The target is a tetratricopeptide repeat protein from Planctomycetota.

Target sequence: MPGASEARMTDTSKEHYLRGLALFGEQKHVEAIEEYRKALELEPDDADVLLALATAQMNAGLLDDAVTSGKRVVELDGDDPFGHTSLSMIYMRKGMIEEAEKEQATARMLSWKRELAQNPDAPPPSGAIDVVQ

Starting nanobody, numbered sequentially along its chain: EVQLVESGGGLVQAGGSLGLSCSASGLDFAIMRMGWYRQAPGKQREFVARIFSFGMTDYADTVKGRFTISRDNAKNTVYLQMNSLKPEDTAVYYCSSSSGSRPPYWGQGTLVTVSS

Modelled complex:
């Protein structure tokens, strides 16, 4: 059956995501990417799926696509430090060291802000004020 | 009904190691972000570690290099291996589970005491 999809016409975003995660665990990154994209067609603003997509793209060597997906995570949830951590890893893989360090510094500042909201006496993380540009 | 049950807490000497586990039921474990938080006496609950459904991990700076989070989806269980323990690690450790932007589910906690 040429062109047949493994997905059923009524599959939910969760079902596509679960299938993508199984494929990712089998190191079938291109197939995982396809399932993650189908999940995002149904729920476009799911940051968890976007992070999974960026990771699969990075592991597949699709680094420009991974940057696009990682930036989208930051757009949706810019106050969570992990989107910036994810971008830092992708930039490191691309050899873009300055960009990677900038994202890492942002992630550290956001983690400190989260910690202050939970504990106002928390000391700043090492290097948080001394950000590498 | 969602249930998160932590185990493995106890008394350990400084420099020692302890492994925690959290067994989850009533949820689709494979899609959940799993995490560990801790609360020391007189302090607010603080982030320790989390592991995403796709396997990537995130750690608080204070535990990087000493603690390792892992998950076993077949057993619906998340683990926290704690090495090189310090008295400052003394706290009640809570398992958490979340997906999307929904509030997390929490376990009841397990006490870890690190003596000098």
């Amino acid at each position: 059956m040429p062109g047949a999809s493994e997905a059923r016409m009524t599959d939910t975003s969760k079902e596509h995501y679960l299938r993508g995660l199984a494929l990712f665990g089998e190191q079938k990154h291109v197939e995982a990417i396809e399932e993650y994209r189908k999940a995002l067609e149904l729920e476009p603003d799911d940051a968890d799926v976007l992070l999974a997509l960026a990771t699969a793209q990075m592991n597949a060597g699709l680094l420009d696509d991974a940057v696009t997906s990682g930036k989208r995570v930051v757009e949706l949830d810019g106050d969570d430090p992990f989107g910036h951590t994810s971008l830092s890893m992708i930039y490191m893989r691309k050899g873009m060291i300055e960009e990677a360090e900038k994202e890492q510094a942002t992630a550290r500042m956001l983690s400190w802000k989260r910690e202050l909201a939970q504990n106002p006496d928390a000391p700043p993380p090492s290097g948080a004020i001394d950000v590498v540009q | 009904e969602v249930q998160l049950v932590e185990s493995g807490g106890g008394l350990v000497q400084a420099g020692g190691s302890l492994g925690l586990s959290c067994s989850a039921s009533g949820l689709d474990f494979a899609i959940m972000r799993m995490g560990w938080y801790r609360q020391a006496p007189g302090k607010q609950r603080e982030f320790v570690a989390r592991i995403f459904s796709f396997g990537m991990t995130d750690y608080a700076d204070t535990v990087k290099g000493r603690f390792t989070i892992s998950r076993d989806n077949a057993k619906n269980t998340v683990y926290l291996q704690m090495n090189s323990l310090k008295p400052e690690d003394t706290a009640v450790y809570y398992c958490s589970s979340s997906s999307g932007s929904r509030p997390p589910y929490w376990g009841q906690g397990t006490l870890v005491t690190v003596s000098s």

All structures and binding effects described here were computed, and none was measured.

The edit M56->Y, in the binder's CDR2, was predicted to be damaging. Methionine had lain against target T55, F82 and M89, and tyrosine reached the same residues, so the contacts did not explain the loss. The starting design remained the parent sequence.

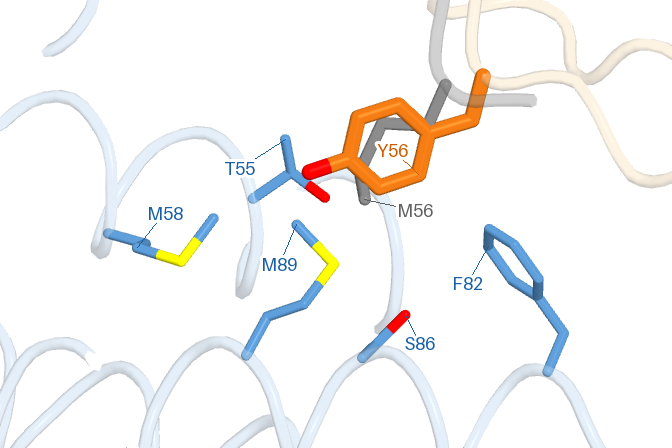
M56->Y near target T55, F82 and M89, with the old side chain gray, the new one orange and target residues blue. Only one of the repeated predictions is pictured each time, with dashes for its possible hydrogen bonds; some don't hold up in repeat predictions, and the text doesn't count them.

A variant combining A30->W and R33->H in CDR1 underperformed in silico. Tryptophan reached target A22, where alanine had only grazed L18 and L21, and histidine traded the arginine's salt bridge with target D48 for contact with F82. The binder shifted, also losing the bridge from its R50 to target D80. Giving up two charge pairs may have outweighed the added packing.

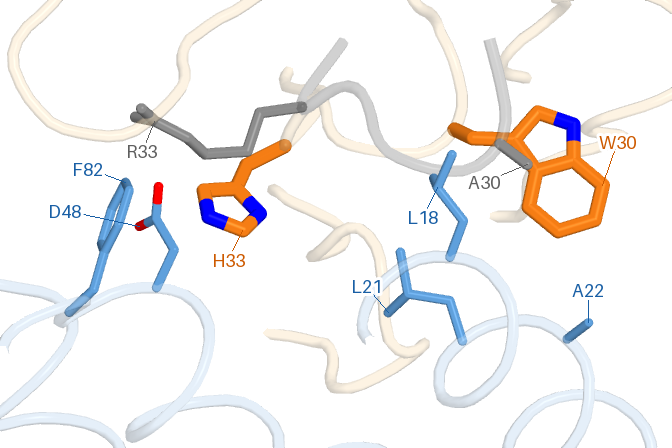
A30->W and R33->H with target L18, L21, A22, D48 and F82.

With R50->T and D58->S in CDR2, computed binding went down sharply, and the binder could not be placed reliably. In the parent sequence, R50 had paired with target D80, despite lying near the similarly charged R114, and D58 had rested against target F82. The shorter, neutral replacements probably could not maintain these interactions.

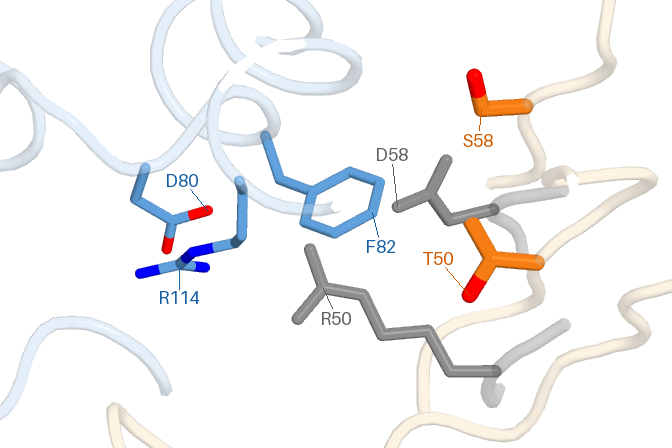
R50->T and D58->S with target D80, F82 and R114.

The CDR2 edits F52->P and T57->A were predicted to be highly damaging and left the binding mode uncertain. F52 had covered target L51 and F82, whereas T57 had only brushed F82. Proline restricts the backbone and may have distorted the loop, although neither edit was tested alone.

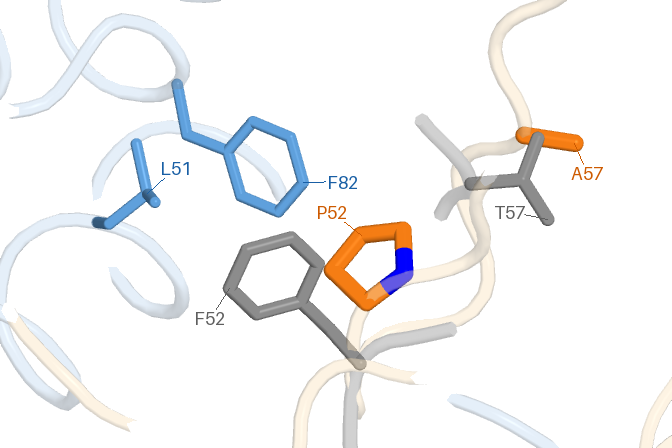
F52->P and T57->A with target L51 and F82.

Pairing S53->G in CDR2 with S99->N in CDR3 gave a variant predicted to bind worse. Glycine lost the serine's hydrogen bond to target Y17 and most of its contact with L21, while asparagine, like the serine before it, scarcely reached target D48. Neighboring contacts rearranged, and the backbone hydrogen bond from binder G100 to D48 disappeared. Thinner packing and that missing bond may both have contributed.

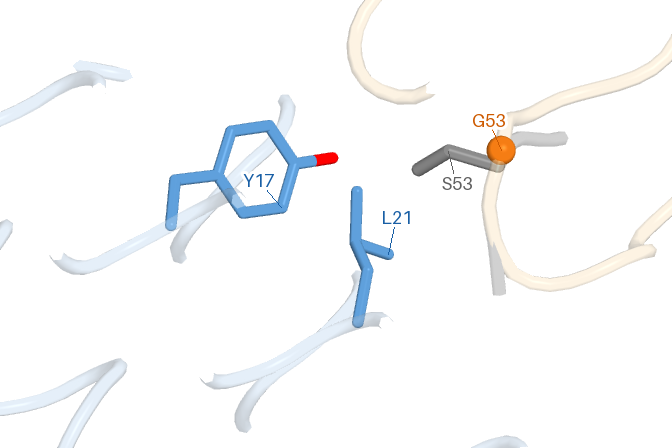
S53->G beside target Y17 and L21.

Together, D28->I in CDR1 and S99->Y in CDR3 were predicted to be advantageous. The binder shifted, and position 28 exchanged a salt bridge with target K14 for nonpolar contact with L18. Tyrosine spanned target Y17, D46 and D48 and hydrogen-bonded to D46, filling space that serine had left open. Its ring and hydroxyl plausibly suited this partly aromatic, partly acidic patch. Both edits entered the parent sequence.

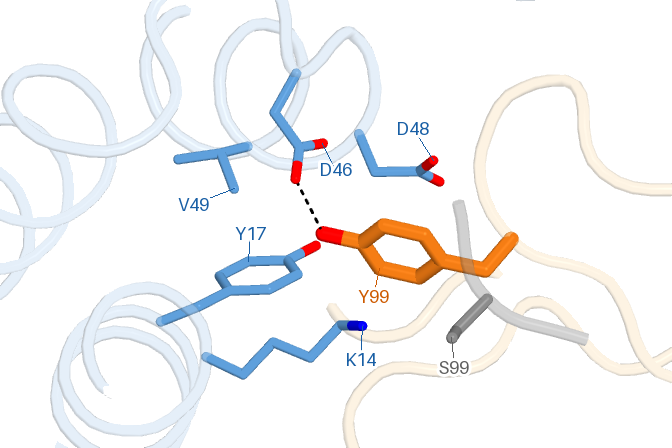
S99->Y among target K14, Y17, D46 and D48.

Computed binding went down with Y99->G. The binder moved, and the tyrosine's packing and hydrogen bond gave way to a glancing contact with target D48. This single edit suggested that the side chain at 99 mattered, though it did not reveal how much I28 had contributed.

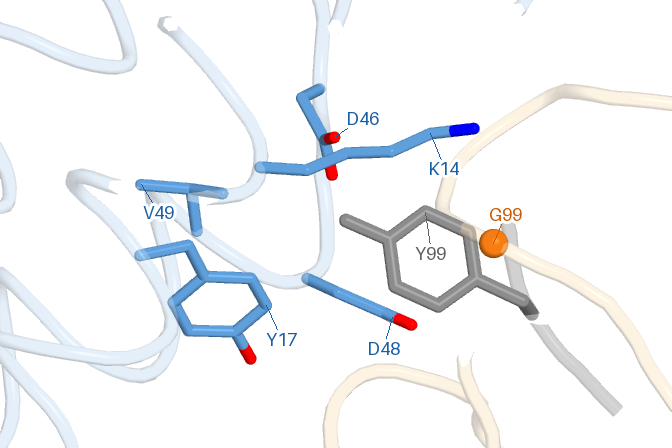
Y99->G among target K14, Y17, D46 and D48.

The variant carrying I28->V and F54->T underperformed the parent sequence in silico. Valine still met target L18, as isoleucine had. In CDR2, however, phenylalanine had occupied a largely nonpolar helical surface formed by target F24, L51, A52 and T55, and threonine reached only A52 and T55 in a shifted complex. The reduced coverage was the likelier cause.

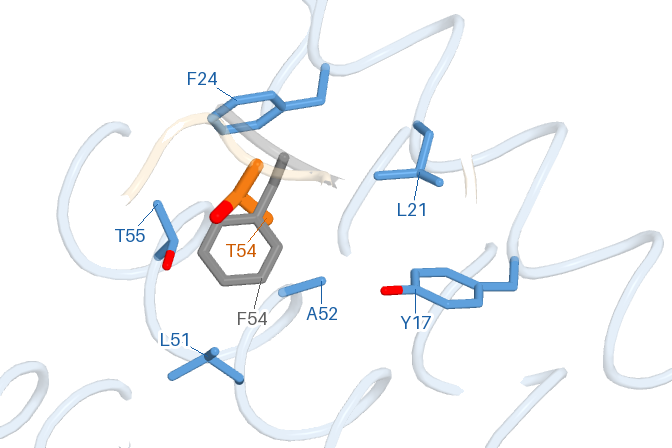
F54->T with target F24, L51, A52 and T55.

When S53->L and F54->L were combined, the binder was predicted to bind much worse, and no dependable arrangement emerged. Leucine may have been too bulky where serine had fitted beside target Y17 and L21, or a poor substitute for the flat ring against target F24 and L51. The paired edits could not separate these possibilities.

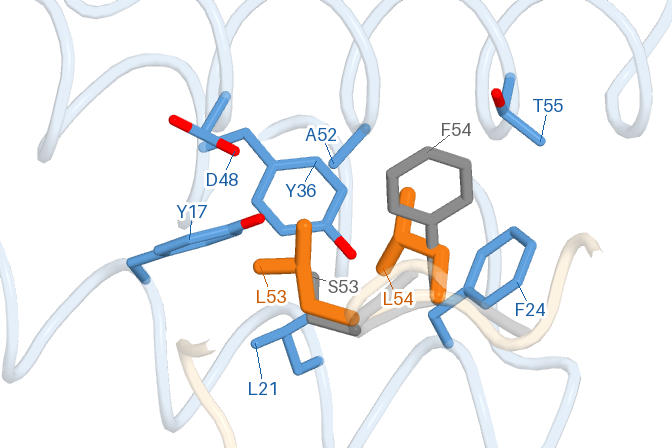
S53->L and F54->L, laid onto the parent sequence's pose, near target Y17, L21, F24 and T55.

On its own, S53->A outperformed the parent sequence in silico. The binder settled differently, keeping contact with target L21 but losing the hydrogen bond to Y17, which therefore appeared dispensable. Considered alongside the glycine and leucine variants, this suggested a preference for a small nonpolar side chain against L21. A53 was carried forward.

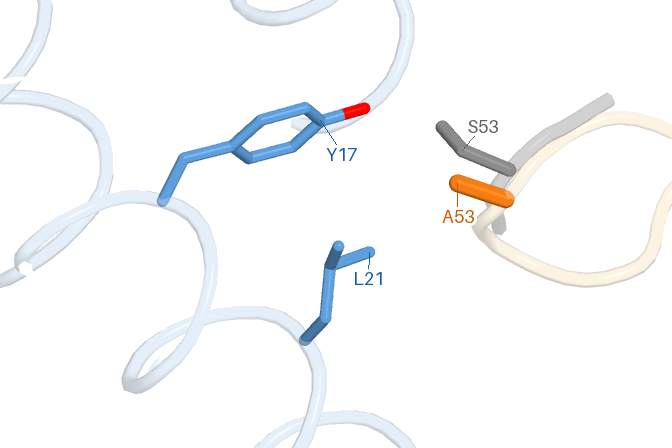
S53->A beside target Y17 and L21.

For F54->N with Y99->S, computed binding fell steeply. In the shifted complex, asparagine retained only target F24 from the phenylalanine's contacts, and serine merely skimmed D48, without the tyrosine's hold on Y17 and D46. Small polar side chains probably left both patches underfilled.

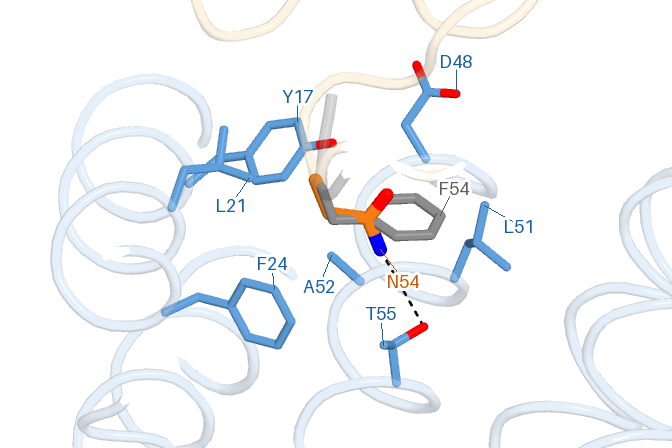
F54->N with target F24, L51, A52 and T55.

The single edit F54->R was predicted to be severely damaging, and the model found no convincing way to seat the binder. Arginine is long, but its charge would be costly to bury where the ring had met target F24, L51 and A52. This supported the inference that the site needed hydrophobic bulk of a suitable shape.

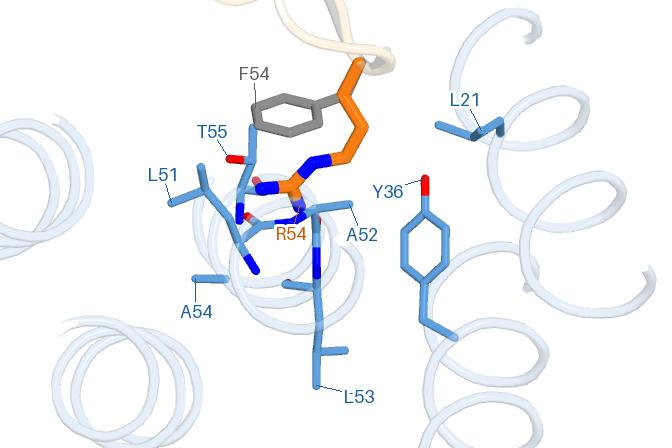
F54->R, laid onto the parent sequence's pose, near target L21, L51, A52 and T55.

With G100->E in CDR3, the variant was predicted to bind far worse and had no well-defined position on the target. Glycine had approached closely enough for its backbone to hydrogen-bond with target D48. Glutamate would add bulk and negative charge near D46 and D48, so crowding and repulsion were both plausible causes.

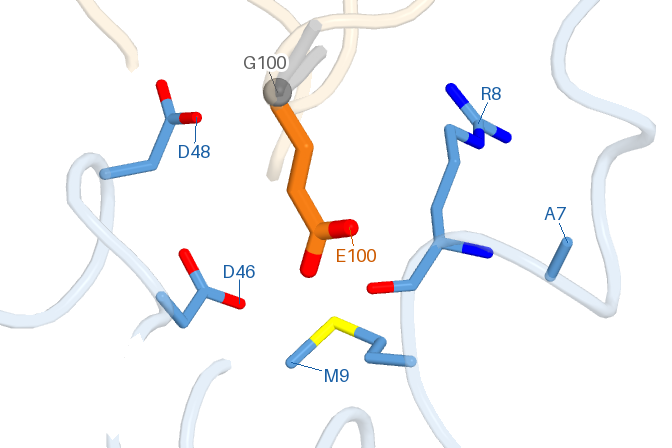
G100->E, laid onto the parent sequence's pose, near target D46 and D48.

The edits A30->S and Y99->R were predicted to be tolerated, leaving computed binding about unchanged. Serine, like alanine, stayed at the fringe of target L18 and L21. Arginine replaced the tyrosine's packing and hydrogen bond with salt bridges to target E43 and D46, which suggested a second way to engage this acidic patch. The parent sequence kept A30 and Y99.

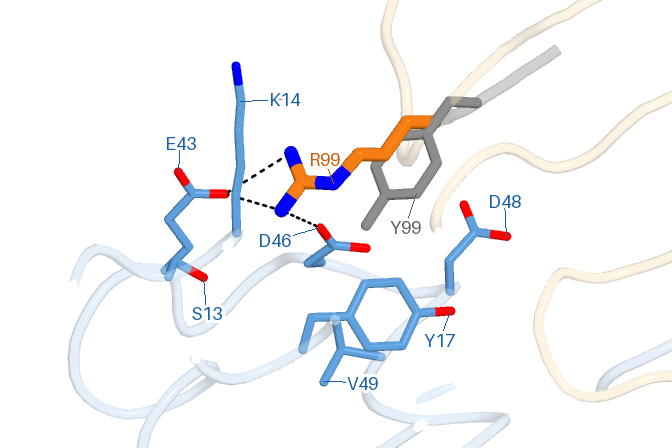
Y99->R with target Y17, E43, D46 and D48.

A variant with F52->L in CDR2 and R102->G in CDR3 was predicted to bind better. Leucine kept the contact with target F82 but gave up L51, while position 102 had no persistent target contact before or after. Elsewhere, binder R33 gained a salt bridge to target D80, binder R50 met F82, and binder M56 moved from target M89 to S86. The smaller residue at 52 may have let its neighbors settle closer, but an indirect effect of G102 could not be excluded. Both edits were kept.

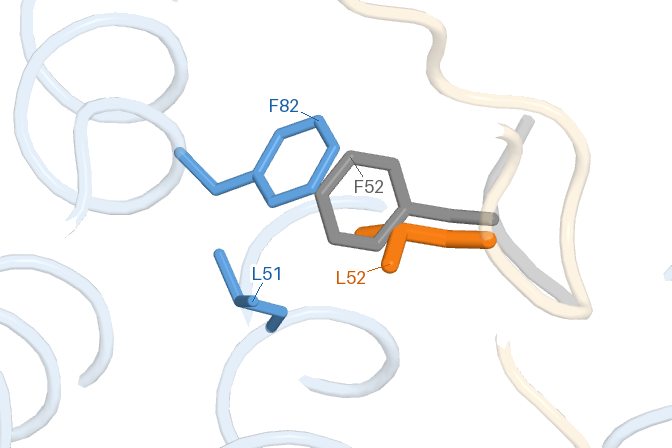
F52->L beside target L51 and F82.

The best design thus carried D28->I, F52->L, S53->A, S99->Y and R102->G. It was predicted to bind far better than the starting nanobody, with a confidently modelled interface.

Best sequence: EVQLVESGGGLVQAGGSLGLSCSASGLIFAIMRMGWYRQAPGKQREFVARILAFGMTDYADTVKGRFTISRDNAKNTVYLQMNSLKPEDTAVYYCSSSYGSGPPYWGQGTLVTVSS

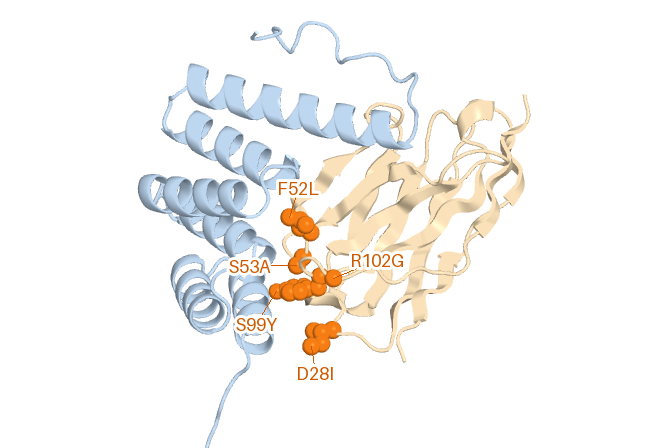
The whole final complex, with the target pale blue, the binder pale orange and side chains that differ from the start as orange spheres.

Against this target, the predictions favored a hydrophobic center built around CDR2. Binder position 54 did best with phenylalanine against target F24, L51, A52 and T55, and position 53 with alanine against L21. Leucine at 52 and methionine at 56 covered target F82, while binder I28 and I31 extended the nonpolar contact to target L18.

Around that center, the predictions favored partners for the target's acidic residues. Binder R33 bridged to target D48 and D80, binder R50 to D80, and the backbone of binder G100 bonded to D48. Position 99 suited a large side chain able to reach target D46, either tyrosine or, apparently, arginine. Binder D58 added a charge pair with target R114.

The clearest edits to avoid, each predicted to be damaging alone, were arginine at binder position 54, tyrosine at 56, glycine at 99 and glutamate at 100. Paired edits also argued, less directly, against smaller side chains at 54, proline at 52, glycine or leucine at 53, and removing the arginines at 33 and 50.